# Side-chain swaps in an antibody against molybdopterin converting factor subunit 1

The target, from archaeal molybdopterin converting factor subunit 1: MKIKVKLFASFREIVGSKDEDIEVPEGATVKDLLDTYIARFPKLERYREHIILSVNKEYGAPAKVLSEGDEVSFLPPVSGG

The starting antibody Fv: VH: QVQLKESGPGLVAPSQSLSITCTVSGFSLTDYEVNWVRQPPGKGLEWLGMITDGGSTNYNSALKSRLSISKDNSKSQVFLKMNSLHTDDTARYYCARTSFQALLYWGQGTTLTVSS VL: DIQMTQSPASLSASVGETVTITCRASGNVHDYVAWYQQKQGKSPQLLVYYTDELEDGVPSRFSGSGSGTQYSLKINSLQPEDFGSYYCQHQDGLTATFGGGTKLEIK

Backbone model:
């Protein structure tokens, strides 16, 4: 299935692109997509705990299952207490 | 080669407005965000605000009511406006490009003196 | 807005010494902390980003560390060219904040 990925901030610079169309297996989760990117770009591993993934502009919990044509964004977290 | 260069009026009277232009080269303003930072003589760095690649702006909350940042992507220019100047606004003003959530590329800065 | 409390404000040290500069954030900054060097009359230069990532061309005697709300820049074996001012900084997708700075002077 095809997923649209948007990359922001440091993640855009590590990956070298603002956006990509990527294919993932049917039933892939948000976590699976992130693991795919870390395998391609090992530098992302150290950011793993500090990447926010959104699916169609809403928070994407790690176990959330992706659907065809979903838009997933890699965002930095907002600071706060 | 990434470069940023500030240009401004140099000397402005109190109560007037400041307008400074940051001209960039070696990158597109549609791909990167640009920040404004100032430094009063002998003092530390103060972040003023930024404009994103998409054109959204955010400002230092203490100065927000007096600041306006805009850009012209086709001219590779970012603009800082500051209203109601007072002598405490005397500083060196920098523009800087965000990279890896830090300010990697800086202009040389331009000095503003606010004096009668 | 996050505040960055930097210490010390000034520091005297000799060539060959090791010094540490610290920054405390007022809230969770998720390790997005950078450090800058500024020599008198010059623009700031990035040394470290994301807590401990050394920028290209920066000598390995500089290192960053920290987590949560406490972060540090360490300079091993000071060289004459290391004297100047240092700033910590945090930014997220919304705002940025600098620490108050540390002036590092030769003893």
């Amino acid at each position: 299935m095809k997923i649209k990925v948007k990359l922001f901030a440091s993640f855009r610079e590590i990956v070298g692109s603002k956006d990509e169309d990527i294919e993932v297996p049917e039933g892939a989760t948000v976590k699976d997509l992130l693991d795919t990117y870390i395998a391609r770009f090992p530098k992302l591993e150290r950011y793993r705990e500090h990447i926010i993934l959104s699916v169609n502009k809403e928070y994407g919990a790690p176990a959330k299952v992706l659907s065809e044509g979903d838009e997933v964004s890699f965002l930095p977290p907002v600071s706060g207490g | 080669q990434v470069q940023l260069k500030e240009s401004g009026p140099g000397l402005v009277a109190p109560s007037q407005s400041l307008s400074i232009t940051c001209t960039v080269s070696g990158f597109s303003l549609t791909d990167y965000e640009v920040n404004w930072v100032r430094q009063p003589p002998g003092k530390g760095l103060e972040w003023l605000g930024m404009i994103t690649d998409g054109g959204s702006t955010n400002y230092n909350s203490a100065l927000k009511s007096r600041l306006s940042i805009s850009k012209d992507n086709s001219k590779s220019q970012v603009f800082l406006k500051m209203n109601s100047l007072h002598t405490d606004d005397t500083a060196r003003y920098y523009c800087a490009r965000t990279s890896f959530q830090a300010l990697l590329y800086w202009g040389q800065g331009t000095t503003l003196t606010v004096s009668s | 807005d996050i505040q960055m409390t930097q210490s010390p404000a000034s520091l005297s040290a000799s060539v060959g010494e090791t010094v540490t500069i610290t920054c405390r954030a007022s809230g969770n900054v998720h390790d997005y902390v950078a450090w800058y060097q500024q020599k008198q009359g010059k623009s700031p230069q990035l040394l470290v980003y994301y807590t401990d990532e050394l920028e290209d061309g920066v000598p390995s005697r500089f290192s960053g560390s920290g987590s949560g709300t406490q972060y540090s820049l360490k300079i091993n074996s000071l060289q004459p060219e290391d004297f100047g001012s240092y700033y910590c900084q945090h930014q997220d997708g919304l705002t940025a904040t600098f620490g108050g700075g540390t002036k590092l002077e030769i003893k």

Binder residues carry the prefix VH or VL, and all others belong to the target. Numbering is sequential along each chain.

VH meets the target around S10, R12, E13 and the loop residue K18. VL covers R46 and Y47 on a helix, nearby H50, and the tail from P76 to G80. All structures and binding effects here come from computation, not experiment. Each round is compared with the incumbent, the best design so far.

## Round 1: VL Y32Q

True or false: this swap weakens predicted binding.

Result: True, by a wide margin. In CDR-L1, VL Y32 lies against Y47, H50 and P77 and hydrogen bonds to the H50 backbone. The glutamine variant cannot be placed reliably, suggesting that the ring helps seat the starting design, which stays the incumbent.

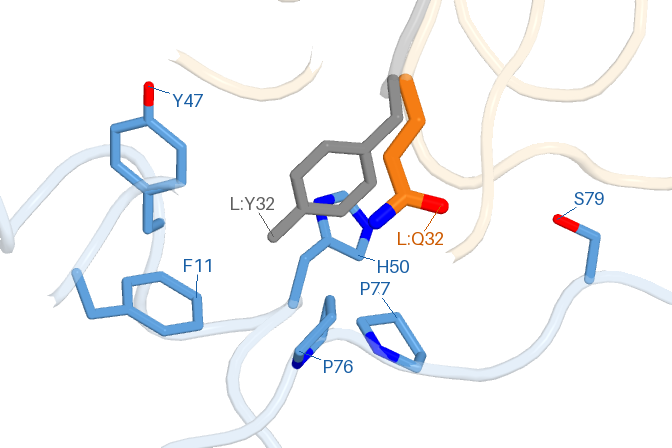
VL Y32Q overlaid on the incumbent's pose, with the old side chain gray, the new one orange, and target residues including Y47, H50 and P77 blue. Only one of the repeated predictions is pictured each time, with dashes for its possible hydrogen bonds; the text follows the consensus of the predictions, so the two can differ.

## Round 2: VH F100L/VH Q101T/VL N28L

Should this combination be avoided?

Result: Yes, predicted binding drops sharply. In CDR-H3, VH F100 rests on S10 and E13, and VH Q101 on A9 and P76, while VL N28 pairs backbones with G80. Smaller CDR-H3 side chains may fill the site poorly, but no dependable complex emerges and no swap is isolated.

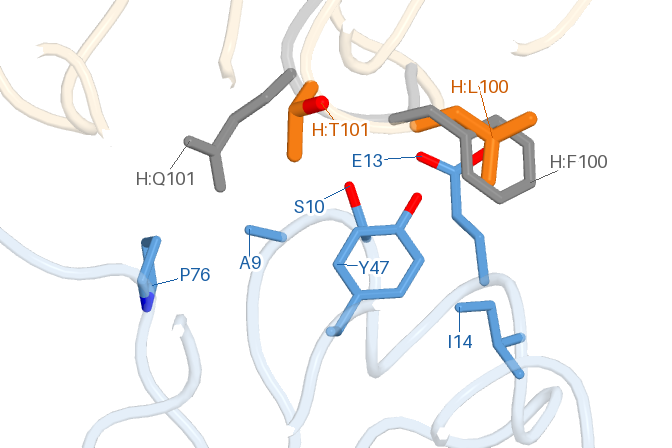
VH F100L/VH Q101T overlaid on the incumbent's pose near A9, S10, E13 and P76.

## Round 3: VH Y32N/VH F100A/VL Y32N

What happens to affinity when these swaps are introduced?

Result: Predicted affinity falls steeply. Three rings disappear: VH Y32, which only grazes E13, and the well-packed VH F100 and VL Y32. Lost packing is a plausible cause, though the variant's placement is uncertain.

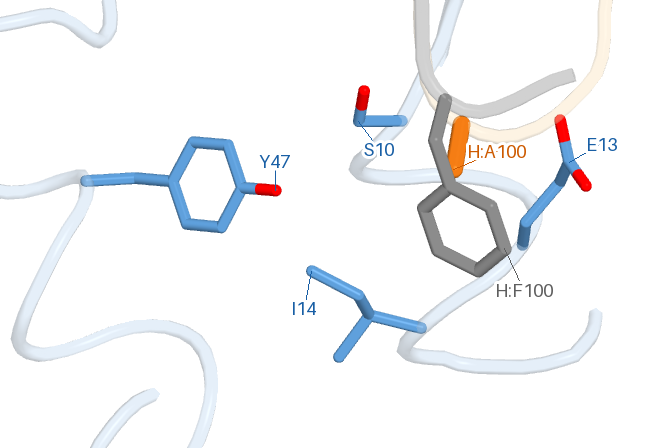
VH F100A overlaid on the incumbent's pose beside S10, E13 and I14.

## Round 4: VH S99N/VL H90M/VL L94W

How would you characterise the effect on binding?

Result: Unfavourable, as modelled binding suffers. VH S99 hydrogen bonds to E13; in CDR-L3, VL H90 does so to S79 and VL L94 touches V78. Methionine is a poor hydrogen bonder and tryptophan may crowd V78, but there is no trustworthy structure to check either idea.

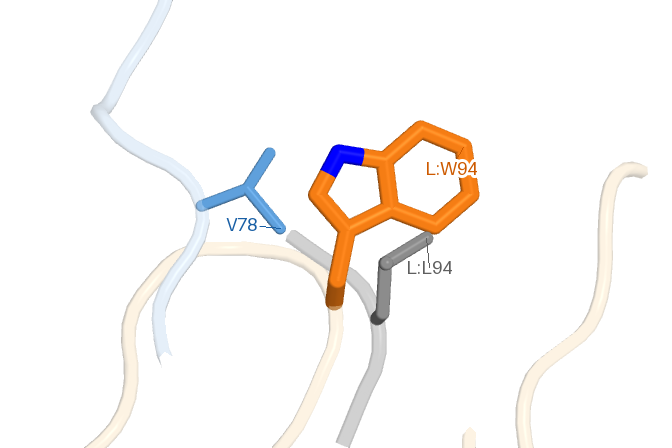
VL L94W beside V78.

## Round 5: VL H30D

How do you evaluate this swap's effect on affinity?

Result: Computed affinity decreases greatly. VL H30, in CDR-L1, sits against H50 and P77 and makes a backbone hydrogen bond to H50. A short, charged aspartate probably cannot replace the ring's packing, and no clear binding mode is found.

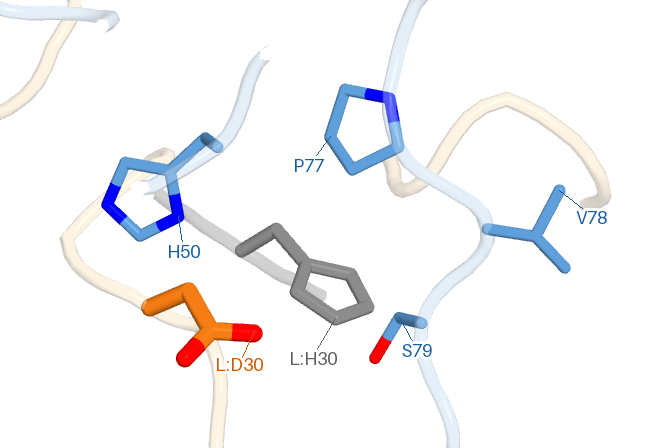
VL H30D near H50 and P77.

## Round 6: VH S99N/VL G27S/VL Y32M

True or false: this variant is expected to bind less well than the incumbent.

Result: True, it is predicted to bind far less well. The swaps alter a hydrogen-bond partner of E13, a glycine skimming G80 and G81, and the ring against Y47, H50 and P77. The new contacts are unresolved; losing that ring may contribute, as in round 1.

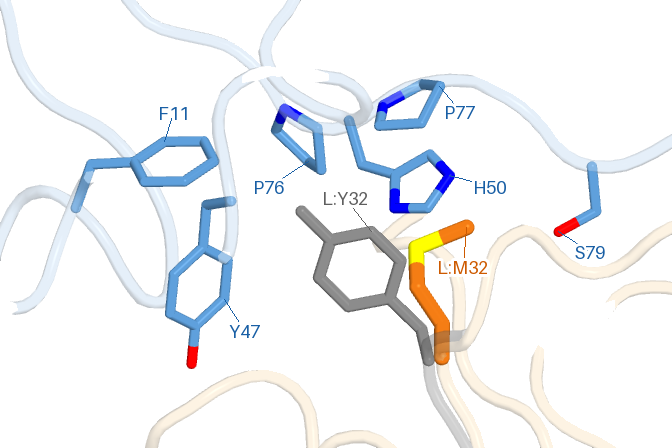
VL Y32M overlaid on the incumbent's pose near Y47, H50 and P77.

## Round 7: VL Y32Q/VL Y50F/VL G93Y

Should this combination be avoided?

Result: No, it greatly boosts predicted binding, and all three swaps carry forward in the new incumbent.

VL Q32 gives up the tyrosine's contacts with Y47 and H50, but still touches P77 and now hydrogen bonds to its backbone. In CDR-L2, VL F50 lacks the hydroxyl that bonded to H50 and instead lies against it, as well as R46 and Y47, with a backbone hydrogen bond to R46. In CDR-L3, VL Y93 reaches P76, where glycine made no lasting contact.

Elsewhere, VL D31 gains a salt bridge to R46 and a hydrogen bond to H50, and VH D53 gains a salt bridge to K18. VH Q101 leaves P76, VL H30 stops packing against H50, and VL D92 loses a hydrogen bond to S79.

VL Y32Q alone does badly, so its companions evidently rescue or outweigh it, perhaps through their new packing. Their separate shares are unknown.

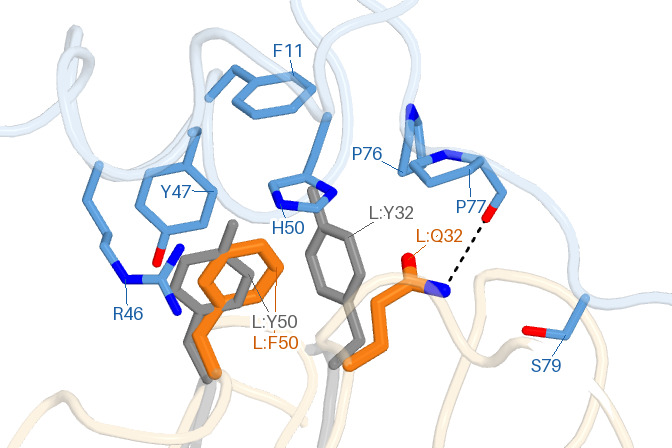
VL Y32Q/VL Y50F among R46, Y47, H50 and P77.

## Round 8: VL Y49S

What happens to affinity with this framework swap?

Result: Predicted affinity falls sharply. VL Y49 only brushes Y47, and serine makes no stable contact. VL E53 stops packing against R46, while VH Q101 gains a hydrogen bond to S10. These changes hardly explain so large a loss; the ring may support neighbouring CDR-L2.

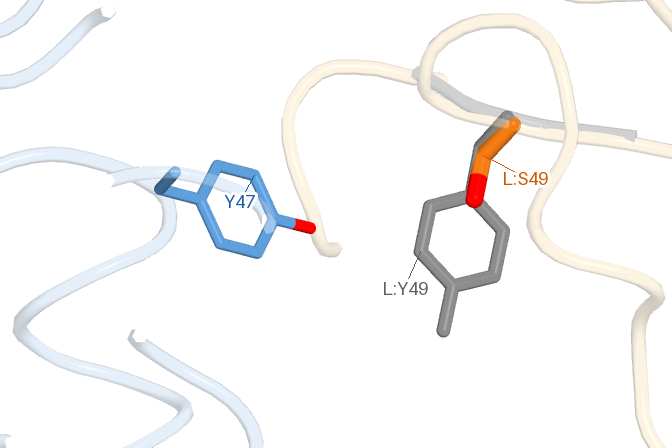
VL Y49S beside Y47.

## Round 9: VL D52T

How would you characterise this swap's effect on binding?

Result: Favourable, as modelled binding improves, and the variant becomes the incumbent. This CDR-L2 position trades a salt bridge with R46 for a hydrogen bond. VL D31 and VL E53 already pair with that arginine, so another acid may cost more in repulsion and lost hydration than it returns.

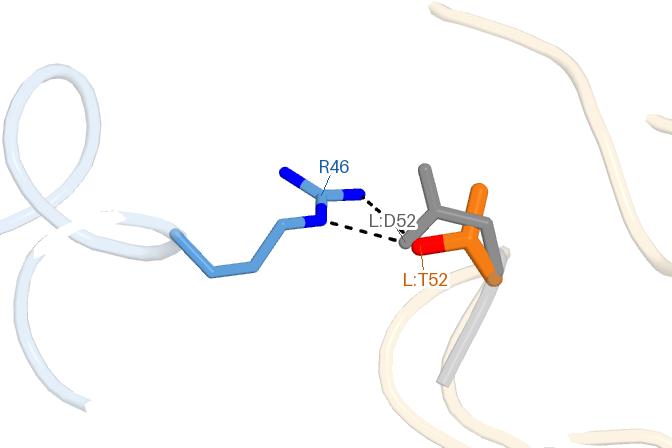
VL D52T beside R46.

## Round 10: VL D31K

How do you evaluate this swap's effect on affinity?

Result: Computed affinity decreases. Lysine in CDR-L1 still touches H50 but loses the aspartate's hydrogen bond there and its salt bridge to R46. VL F50 also leaves R46, and VL H30 loses its backbone bond to H50. A positive charge probably suits the neighbouring arginine poorly.

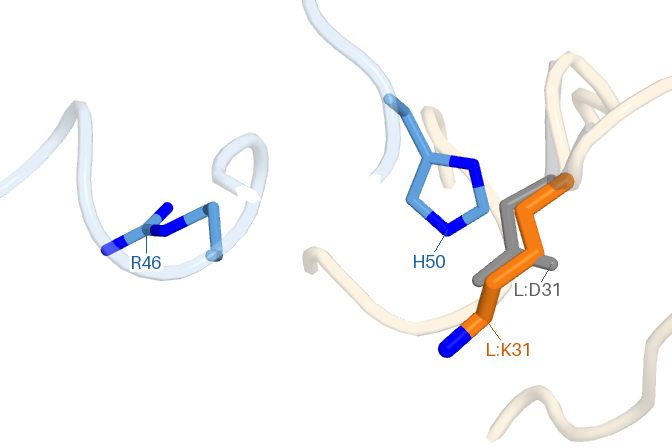
VL D31K near R46 and H50.

## Round 11: VL N28H

True or false: this swap weakens predicted binding.

Result: False, it is expected to bind about as well, and the incumbent stays. The hydrogen bond from this CDR-L1 position to G80 joins two backbones and survives, which may explain the tolerance. VL V29 loses contact with S79 at no evident cost.

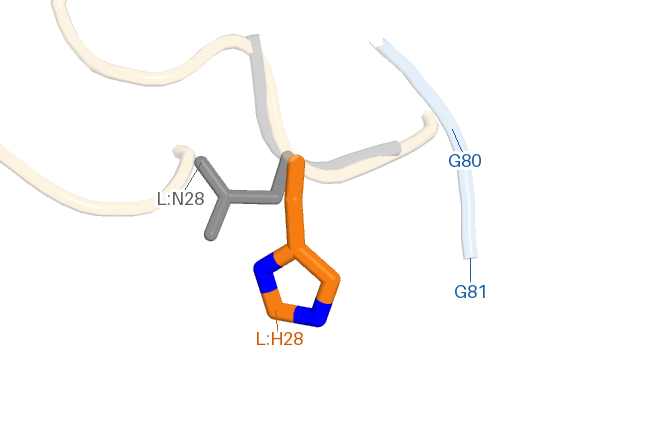
VL N28H beside G80 and G81.

## Round 12: VH S99G/VL F50L/VL L94A

Should these swaps be avoided?

Result: Together, yes: predicted binding drops heavily. They remove the hydroxyl bonded to E13, the ring against R46, Y47 and H50, and much of the side chain touching V78. Losses across these patches may add up, though the variant has no well-defined position on the target.

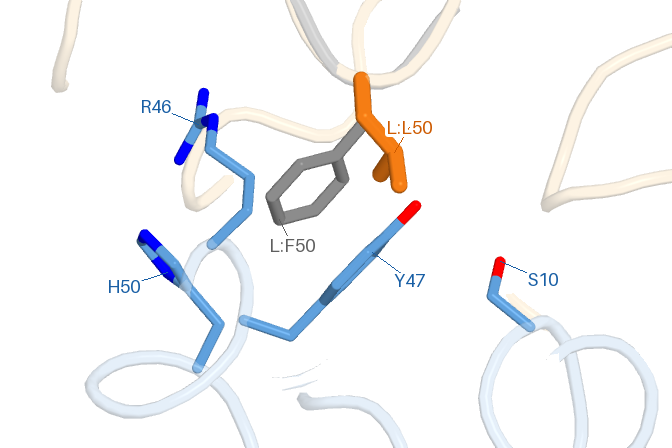
VL F50L overlaid on the incumbent's pose near R46, Y47 and H50.

## Round 13: VL D31N

What happens to affinity when this swap is introduced?

Result: Predicted affinity falls. Asparagine stays against H50 but neither hydrogen bonds to it nor forms the R46 salt bridge. VL F50 and VL T52 also lose their hydrogen bonds to R46. Because asparagine nearly matches aspartate in size, this round and round 10 point to the value of the carboxylate.

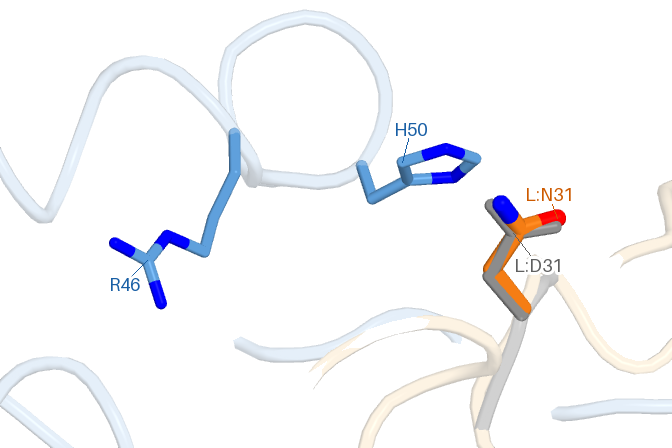
VL D31N near R46 and H50.

## Round 14: VH F100T/VL G27S/VL F50V

How would you characterise the effect on binding?

Result: Very unfavourable, as modelled binding suffers badly. Small branched residues replace the ring covering S10, E13 and I14 and the ring covering R46, Y47 and H50. VL G27 has no persistent contact. Lost aromatic packing seems likely to matter, but the new geometry is uncertain.

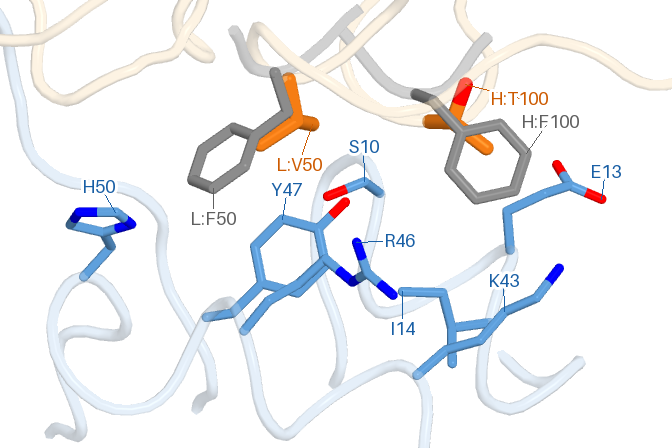
VH F100T/VL F50V with S10, E13, I14, R46, Y47 and H50.

## Round 15: VH D31I/VH D53Q/VL D31E

How do you evaluate the combined effect on affinity?

Result: Computed affinity decreases greatly. VH D31 in CDR-H1 forms a salt bridge with K18, and VH D53 in CDR-H2 with R12 and K18. Both lose their charge, while the acid facing R46 lengthens. Either change could hurt, and no reliable complex is available to distinguish them.

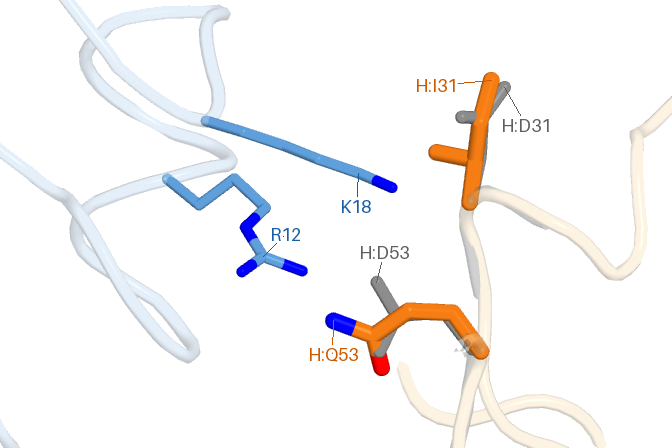
VH D53Q/VH D31I overlaid on the incumbent's pose near R12 and K18.

## Round 16: VH D31S/VL D31L/VL Y93N

True or false: this variant is expected to bind less well than the incumbent.

Result: True, predicted binding is far weaker. The replaced aspartates' salt bridges to K18 and R46 vanish, along with hydrogen bonds to H50 and the hold of VL F50 on R46. VL N93 keeps P76 but misses F8, which the incumbent's tyrosine also reaches. Both charge pairing and packing may contribute.

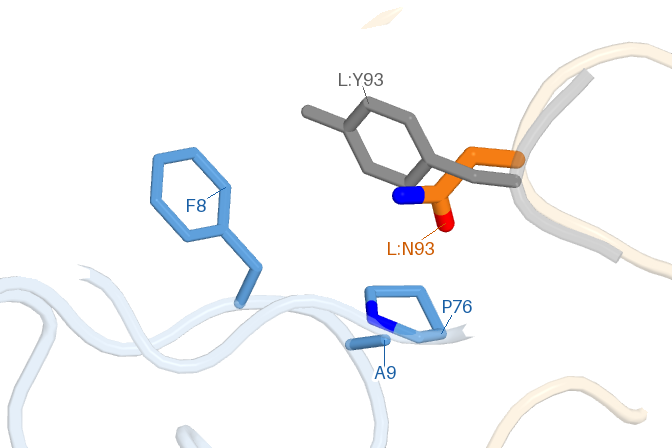
VL Y93N near F8, A9 and P76.

## Round 17: VH F100L/VL D31L/VL F50Y

Should this combination be avoided?

Result: Yes, predicted binding drops steeply. It removes the ring over S10, E13 and I14 and an acid facing R46, and restores a hydroxyl near H50. The new contacts cannot be read with confidence, and the return to tyrosine is not tested separately.

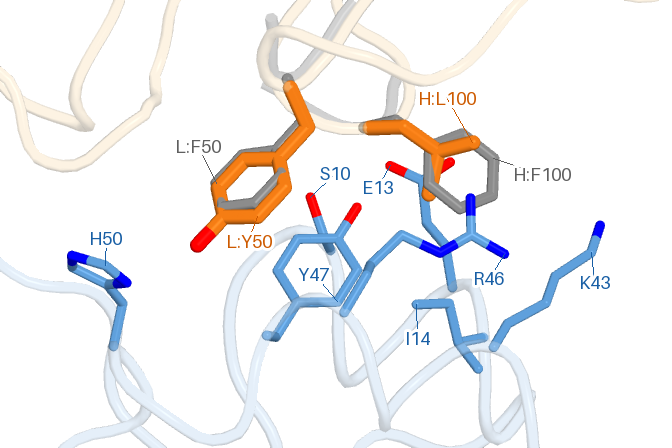
VH F100L/VL F50Y with S10, E13, I14, R46, Y47 and H50.

## Round 18: VH S99D/VL V29I/VL D31K

What happens to affinity with these swaps?

Result: Predicted affinity falls sharply. VH D99 puts a negative charge beside E13, where serine offered a hydrogen bond. VL K31 again forfeits the R46 salt bridge and H50 hydrogen bond, while VL I29 touches S79 as valine did. Repulsion from E13 may explain why the loss exceeds that of round 10.

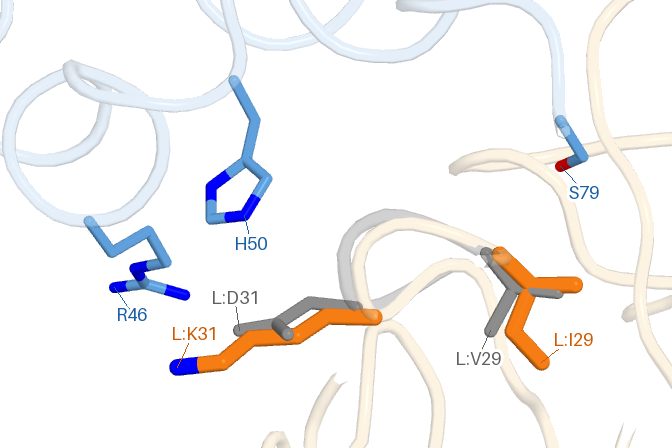
VL D31K/VL V29I near R46, H50 and S79.

## The final design: VL Y32Q/VL Y50F/VL D52T/VL G93Y

The best design combines rounds 7 and 9. It is predicted to bind far better than the start, with moderate confidence in the modelled interface.

Its sequence: VH: QVQLKESGPGLVAPSQSLSITCTVSGFSLTDYEVNWVRQPPGKGLEWLGMITDGGSTNYNSALKSRLSISKDNSKSQVFLKMNSLHTDDTARYYCARTSFQALLYWGQGTTLTVSS VL: DIQMTQSPASLSASVGETVTITCRASGNVHDQVAWYQQKQGKSPQLLVYFTTELEDGVPSRFSGSGSGTQYSLKINSLQPEDFGSYYCQHQDYLTATFGGGTKLEIK

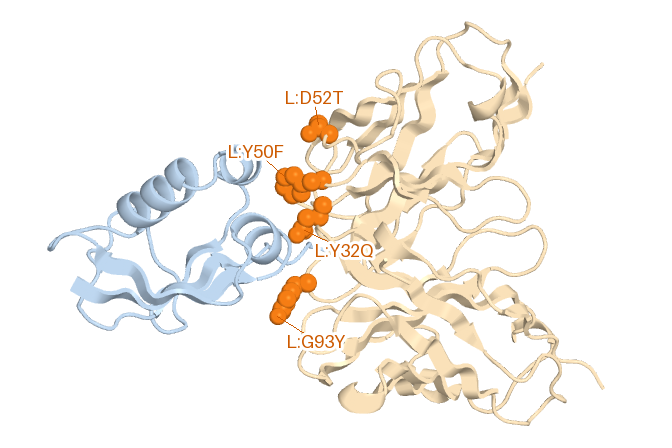
The whole final complex, with the target pale blue, the binder pale orange, and side chains that differ from the start as orange spheres.

## What this target wants from a binder

Around R46, Y47 and H50, the predictions favour rings and carefully placed acids. Single swaps support aspartate at VL 31, histidine at VL 30, tyrosine at VL 49 (which hydrogen bonds to K43 in the final model), and threonine over aspartate at VL 52. VL E53 also pairs with R46.

VL Q32 against P77, VL F50 against the R46 patch and VL Y93 against F8 and P76 are favoured as a set. VL 28, which touches G80 through its backbone, accepts asparagine or histidine.

For VH, the evidence comes only from combined swaps. It favours keeping phenylalanine at VH 100, a small neutral hydrogen-bond donor at VH 99, and acids at VH 31 and VH 53 facing the R12 and K18 patch.

The predictions argue against shrinking interface rings without compensating changes, neutralising or reversing the charge of VL D31, and probably placing an acid beside E13.